Student: The target is an addiction module antidote protein of the HigA family, from Gammaproteobacteria.

Target sequence: MTLVRSNKLPATHPGLIFKKRILEAHDLTVSEAAKKMHINRPHLNNFSTGKVSVTVPLAMKLEKSTGISAGFWLNLQKTYDLFINRNLIIDCEPLFNLKTA

Starting minibinder: SRLKGLYKYLEKIKKKAEQLIADGLTPGDAMNAVQDEALITASREFGDDLVDEAVFFLMDLPIANNQ

A model of the two together, with the target as the first chain:
Amino acid sequence: MTLVRSNKLPATHPGLIFKKRILEAHDLTVSEAAKKMHINRPHLNNFSTGKVSVTVPLAMKLEKSTGISAGFWLNLQKTYDLFINRNLIIDCEPLFNLKTA
Amino acid sequence: SRLKGLYKYLEKIKKKAEQLIADGLTPGDAMNAVQDEALITASREFGDDLVDEAVFFLMDLPIANNQ
Repeated sequence: MTLVRSNKLPATHPGLIFKKRILEAHDLTVSEAAKKMHINRPHLNNFSTGKVSVTVPLAMKLEKSTGISAGFWLNLQKTYDLFINRNLIIDCEPLFNLKTA
Repeated sequence: SRLKGLYKYLEKIKKKAEQLIADGLTPGDAMNAVQDEALITASREFGDDLVDEAVFFLMDLPIANNQ
């Protein structure tokens, strides 16, 4: 039986958000952004195409370079990770008697 | 429209974040406190296809930009 999480939030990868609202919105190429961010261009390209996740170091660079807080980027990554795993079958038992909300 | 309703709701989220800042949270902490609620409500009440619009709205708030 496949366990599906209720109320799962659809989510776009934070790198695609960065591409649309930072790069495209400010007419920046990946090369220009990577130069200013002091980040390896292939790494930033992989991020902007949704192939690599937001890490704490990347989130901190995004905060400094875009003004948007590191926590915002990390929360987008959390939401995305939960979304892409929404159909994951979870084989475990409660540690104790859980009270439902 | 759903979009008009969404933006009316998101203005309430903006005011909630502003109140948290007035209560002593940093702008980043205030944004983090409202972000999940806003995106969940956008999906549940207004439609899954509007979640990115809510993300864009939050990204454009001064408190998200630290500017």

All structures and binding outcomes here are predictions, with no affinity measurements behind them.

What does p.Ala64Ile do, near the end of the binder's third helix?

Tutor: The modelled interface is about as good as before, so Ala64 stays. Its backbone hydrogen-bonds to that of target Ser69, whereas isoleucine only grazes target Gly67 and Ile68. The extra hydrophobic bulk seems to find little to rest against.

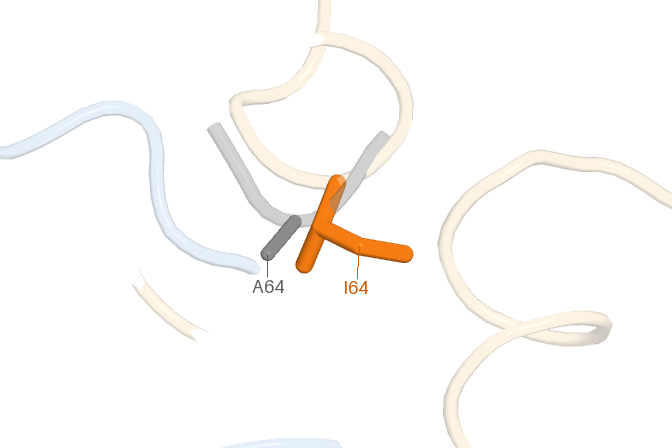
The p.Ala64Ile edit, with the old side chain gray and the new one orange; target residues, blue in close-ups, are too distant to appear here. Dashes in these pictures mark polar contacts in a single prediction; some don't hold up in repeat predictions, and the text doesn't count them.

Student: And p.Val55Trp, in the middle of that helix?

Tutor: The modelled interface deteriorates sharply. Val55 nestles against target Ile17 and Leu76, but with tryptophan the binder cannot be placed reliably. The double ring is probably too large for this hydrophobic spot.

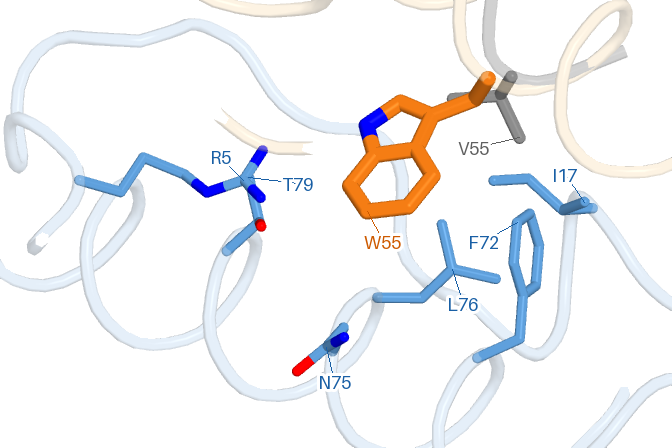
The p.Val55Trp edit among target residues including Ile17, Phe72 and Leu76.

Student: What about p.Met59Arg, one turn along?

Tutor: This variant is expected to be a much weaker binder. Met59 lies among target Ile17, Arg21, Phe72 and Trp73, and arginine leaves no dependable bound arrangement. A positive charge likely suits neither the greasy surroundings nor the nearby target arginine.

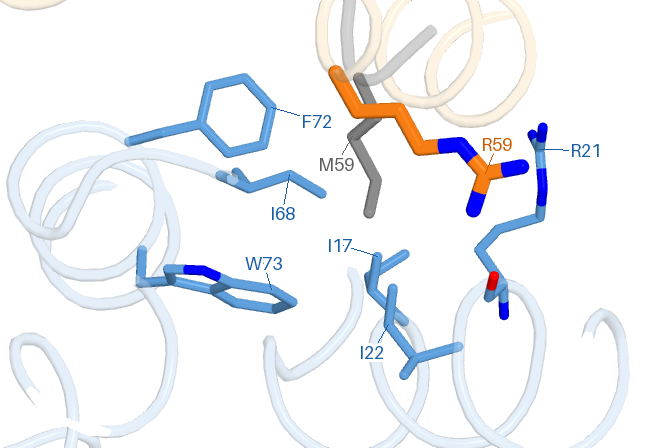
The p.Met59Arg variant laid onto the earlier design's pose, with target Ile17, Arg21, Phe72 and Trp73.

Student: How does p.Pro62Asp fare, also in the third helix?

Tutor: The modelled interaction gets much stronger, and this becomes the best design so far. Proline has no lasting contact with the target, while aspartate hydrogen-bonds to both the backbone and side chain of target Ser69. Binder Ile63 also settles against target Ile68. A short carboxylate can accept hydrogen bonds that proline's ring cannot, which plausibly anchors this end of the helix.

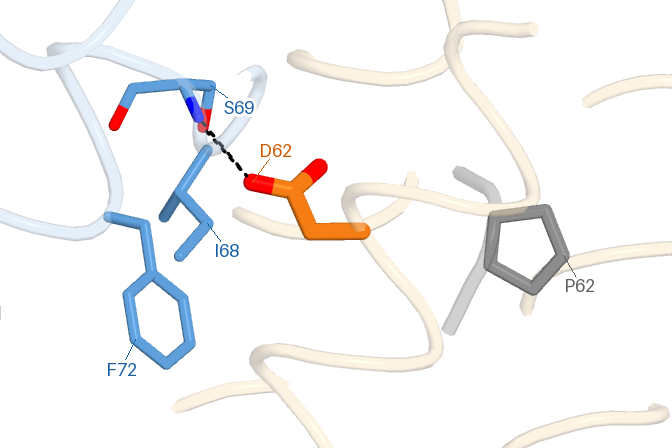
The p.Pro62Asp edit, with the old binder laid onto the new pose, beside target Ile68, Ser69 and Phe72.

Student: With Asp62 in place, what comes of p.Asp48Leu plus p.Leu58Val, on the same helix?

Tutor: The modelled interface deteriorates badly, and neither edit is kept. Binder Asp48 rests on target Pro10 and binder Leu58 on target Phe72; after the edits, the binder's placement is uncertain. Valine may fall short of the ring, or losing the aspartate may matter, but the two effects cannot be separated.

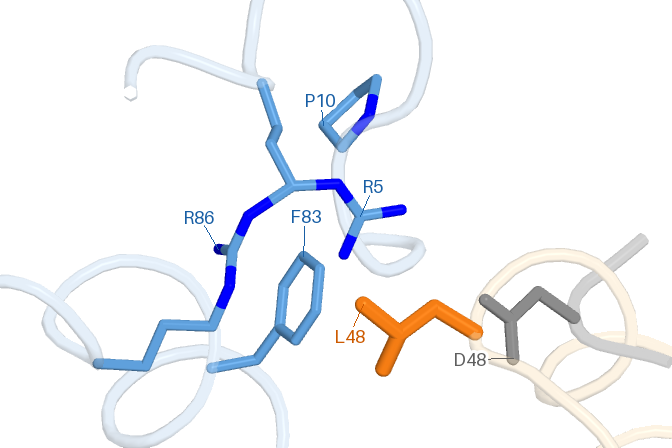
The p.Asp48Leu edit with target Arg5, Pro10, Phe83 and Arg86.

Student: What about p.Asp36Pro in the second helix, with p.Asn66Thr near the binder's tail?

Tutor: The modelled interaction gets far weaker. Proline gives up Asp36's salt bridge to target Lys78 and forms nothing lasting in return, while binder residue 66 skims target Gly67 either way. Binder Asn32 gains contact with target Gly71, but binder Phe56 loses target Ile17. Proline lacks the backbone hydrogen a helix needs, making it the likelier culprit, though it is not tested alone.

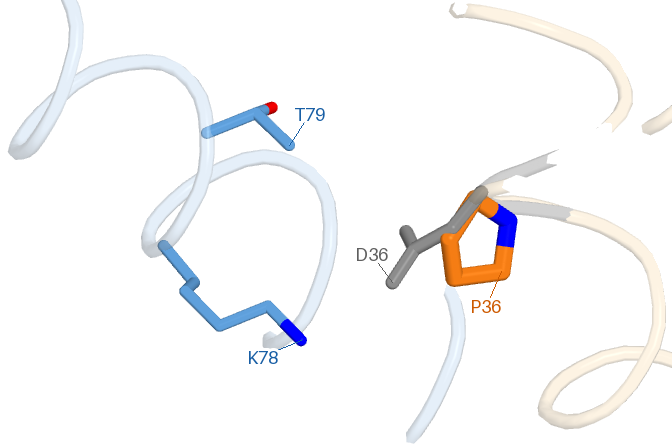
The p.Asp36Pro edit with target Lys78 and Thr79.

Student: And p.Ile40Glu in the second helix, paired with p.Ile63Ala in the third?

Tutor: The modelled interface improves greatly, and both edits join the best design so far. Ile40 only brushes target Leu9, whereas glutamate lies against target Arg5, Ser6 and Leu9 and hydrogen-bonds to the Ser6 backbone. Binder Asp36 adds packing and a salt bridge with target Arg5, and binder Glu37 meets target Leu3. Ala63, in contrast, surrenders most of the contact with target Ile68. Engaging the target's N-terminal stretch is a plausible explanation, but neither edit can be credited alone.

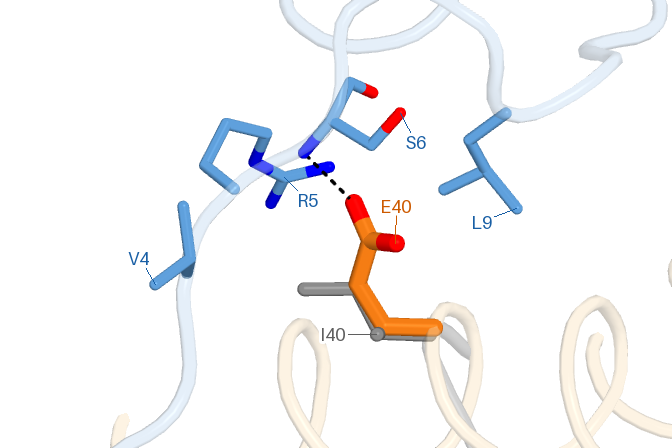
The p.Ile40Glu edit with target Val4, Arg5, Ser6 and Leu9.

Student: From there, what does p.Leu58Arg do?

Tutor: It is expected to give a far weaker binder. Leu58 covers part of target Phe72, and with arginine no trustworthy complex emerges. That aromatic surface appears to prefer an uncharged partner of leucine's shape.

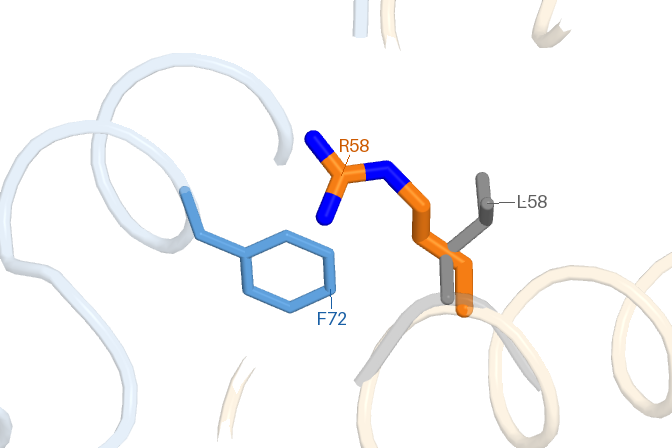
The p.Leu58Arg edit beside target Phe72.

Student: How about p.Asp36Tyr with p.Arg44Met, both in the second helix?

Tutor: The modelled interaction holds about level, so neither is adopted. Tyrosine trades salt bridges with target Arg5 and Lys78 for packing against target Arg5 and Leu9 and a hydrogen bond to the target's Ser6 backbone. Binder Leu39 and Asp62 gain packing, but binder Glu40 loses target Ser6 and binder Glu37 loses target Leu3. Binder residue 44 makes no persistent contact in either form. The gains and losses seem to cancel.

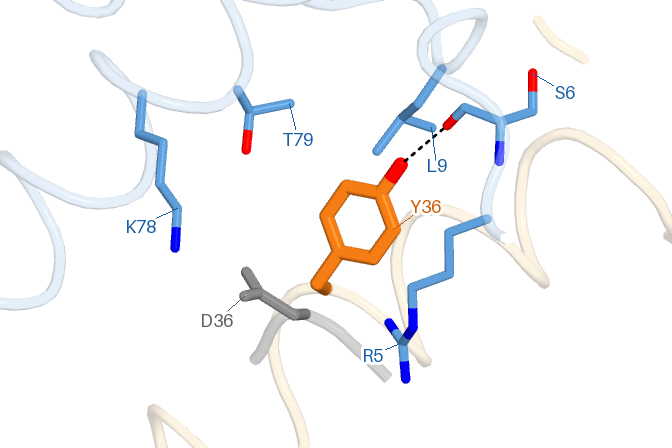
The p.Asp36Tyr edit with target Arg5, Ser6, Leu9 and Lys78.

Student: And p.Asp36Thr by itself?

Tutor: The modelled interface is essentially no better or worse, and Asp36 stays. Threonine loses both salt bridges and only just reaches target Lys78, with small packing shifts elsewhere. Those charge pairs look dispensable, perhaps because water competes for them.

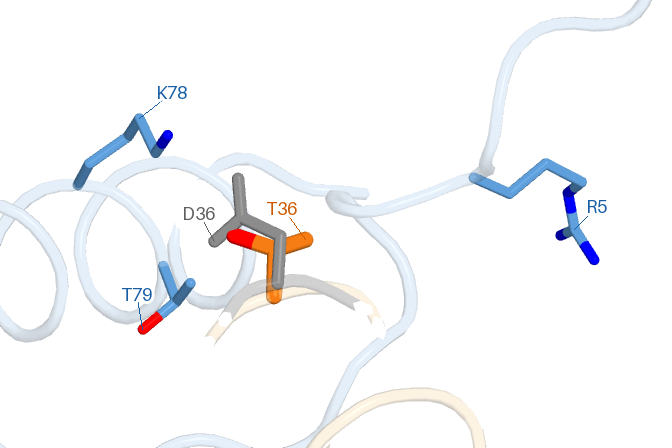
The p.Asp36Thr edit with target Arg5, Lys78 and Thr79.

Student: What happens with p.Leu39Ser, a turn further on?

Tutor: Predicted binding hardly changes, so Leu39 remains. Its faint contact with target Leu9 gives way to a serine hydrogen bond to target Arg5. Binder Gly28 and Asn32 gain hydrogen bonds, while binder Gln35 loses packing and binder Asp36 loses its bridge to target Arg5. It looks like another even exchange.

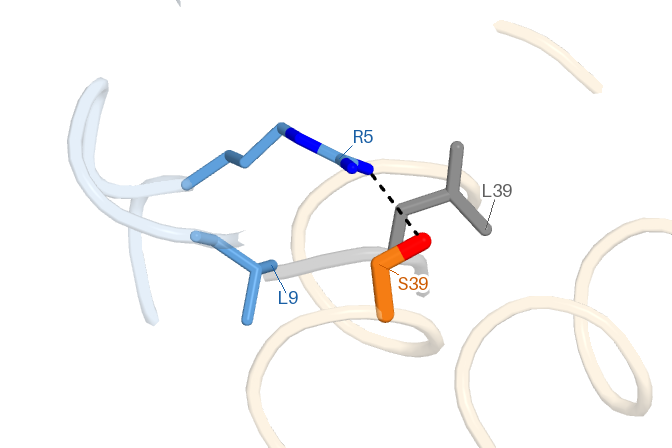
The p.Leu39Ser edit with target Arg5 and Leu9.

Student: And p.Leu39Ile at the same position?

Tutor: The modelled interaction gets weaker. Isoleucine grazes target Leu9 just as leucine does. A hydrogen bond to target Asn75 passes from binder Asn32 to Asp36, and some packing with target Arg5 and Leu3 disappears. The local contact does not explain the decline; since serine is tolerated, isoleucine's branching close to the backbone may be the trouble.

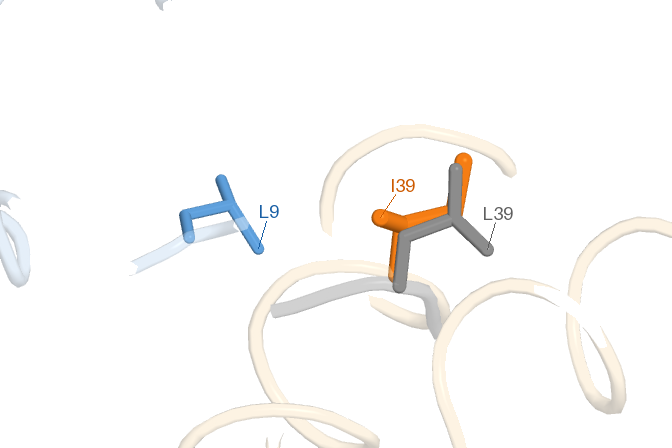
The p.Leu39Ile edit beside target Leu9.

Student: What does p.Gln35Phe do, earlier in the second helix?

Tutor: The modelled interface improves, and Phe35 enters the best design so far. Glutamine lies against target Phe72 and Asn75 and hydrogen-bonds to the latter. Phenylalanine forgoes that bond, keeps both neighbours and reaches target Leu76. Binder Leu39 gains packing with target Leu9 and binder Asp62 with target Phe72, although binder Val55 and Phe56 lose target Ile17. Covering this largely hydrophobic patch with a ring apparently outweighs the losses.

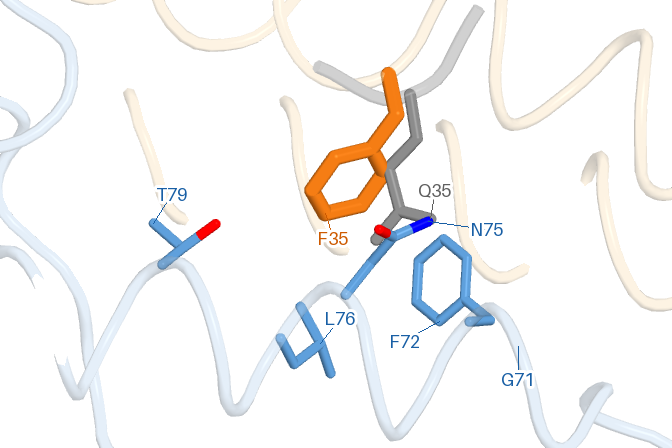
The p.Gln35Phe edit among target residues including Phe72, Asn75 and Leu76.

Student: On that background, what about p.Met59Tyr?

Tutor: The modelled interface deteriorates severely. Tyrosine touches the same target residues as methionine: Ile17, Arg21, Ile68, Phe72 and Trp73. However, binder Val51, Val55 and Phe56 lose target Leu9, Leu76 and Lys20, respectively. The rigid ring may prop the helix away where flexible methionine moulds to the pocket.

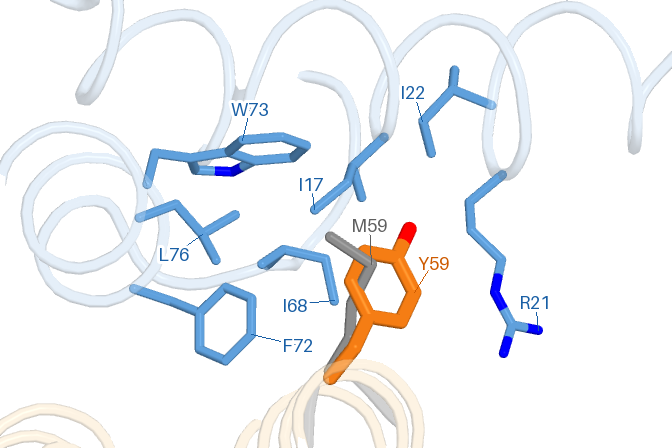
The p.Met59Tyr edit with target Ile17, Arg21, Ile68, Phe72 and Trp73.

Student: How does the charge reversal p.Arg44Asp fare?

Tutor: The modelled interaction is about equally strong, and Arg44 is retained. Arginine only skims target Val4 and aspartate has no regular partner, so this position probably lies too far out to matter much.

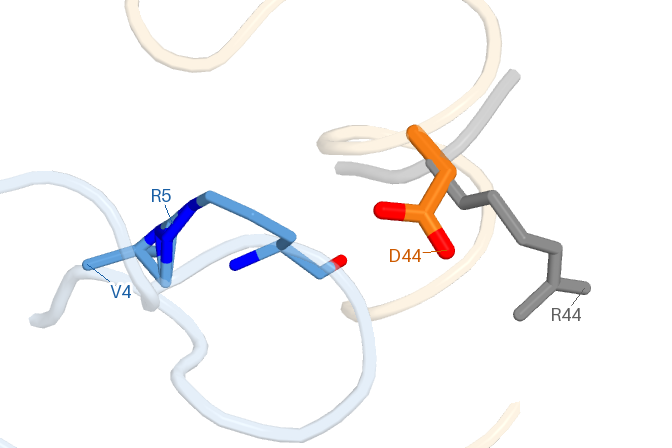
The p.Arg44Asp edit with target Val4 and Arg5.

Student: What about p.Asp36Leu together with p.Val55Leu?

Tutor: A much weaker binder is expected. Leu36 loses the salt bridge to target Lys78 and brushes target Leu9, while binder Glu40 slips off target Ser6. Leu55 touches target Ile17 and Phe72 as well as valine's partner, target Leu76, but more contact need not mean better fit. Given the tolerance for threonine and tyrosine at binder position 36, and the result with Trp55, crowding at 55 is a reasonable but unproven explanation.

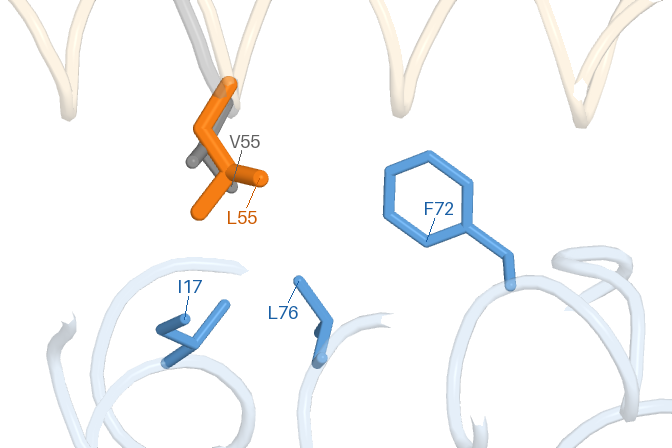
The p.Val55Leu edit with target Ile17, Phe72 and Leu76.

Student: And p.Ser43Pro in the second helix, with p.Met59Phe?

Tutor: The modelled interaction gets much weaker. Ser43 lightly touches target Leu9 and Pro10, and Met59 fills its pocket, but the variant has no well-defined position on the target. Proline could distort the helix, and phenylalanine could fit as poorly as tyrosine; either or both may be responsible.

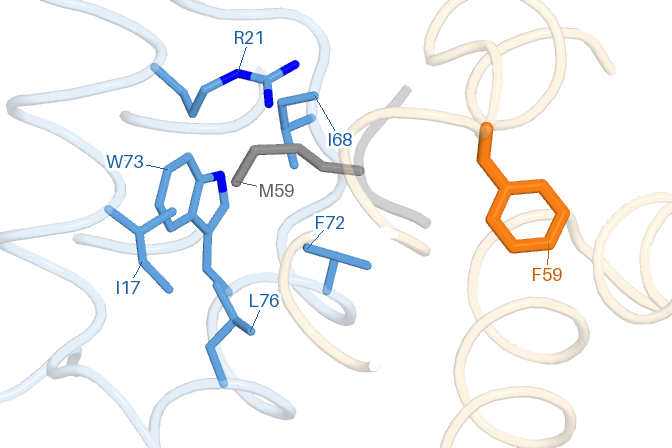
The p.Met59Phe edit, with the variant laid onto the earlier design's pose, near target Ile17, Arg21, Phe72 and Trp73.

Student: What does p.Asp52Lys do, in the third helix?

Tutor: The modelled interface deteriorates. Asp52 hydrogen-bonds to target Thr12, which lysine scarcely contacts. Binder Leu39 and Val51 also lose target Leu9, and binder Val55 loses target Leu76. A long, positive side chain seems a poor substitute for a short hydrogen-bond acceptor here.

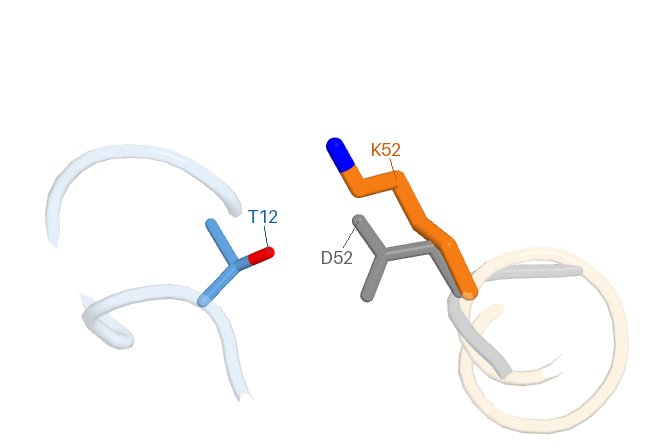
The p.Asp52Lys edit beside target Thr12.

Student: Which design comes out best overall?

Tutor: The one carrying p.Gln35Phe, p.Ile40Glu, p.Pro62Asp and p.Ile63Ala. It is expected to be a much stronger binder than the starting design, and its interface is predicted with confidence.

Its sequence: SRLKGLYKYLEKIKKKAEQLIADGLTPGDAMNAVFDEALETASREFGDDLVDEAVFFLMDLDAANNQ

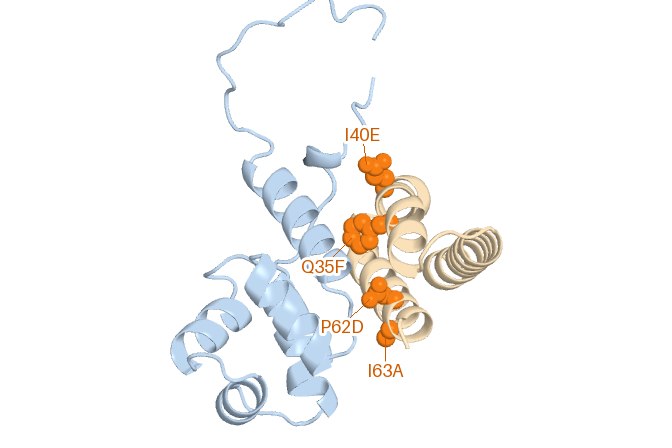
The whole final complex, with the target pale blue, the binder pale orange and the side chains that differ from the start as orange spheres.

Student: So what does this target want from a binder?

Tutor: The predictions favor closely fitted hydrophobic side chains around target Phe72 and Leu76. On the binder, that means an aromatic ring at 35, small valine at 55, leucine at 58 and flexible methionine at 59, with Met31 also meeting target Phe72 and Val51 covering target Leu9 and Pro10.

Around that core they favor hydrogen-bond acceptors: binder Asp62 for target Ser69, and binder Asp52 for target Thr12. Binder Glu40, beside target Ser6 and Leu9, is favored in combination with Ala63. Binder Asp60 pairs with target Arg21, though no variant tests its worth.

Binder positions 36, 44 and 64 tolerate some change without gain, and 39 accepts serine but not isoleucine. The predictions argue against positive charge at 52, 58 or 59, extra bulk at 55 and aromatic rings at 59. Proline within the second helix also looks unfavorable, although that evidence comes only from paired edits.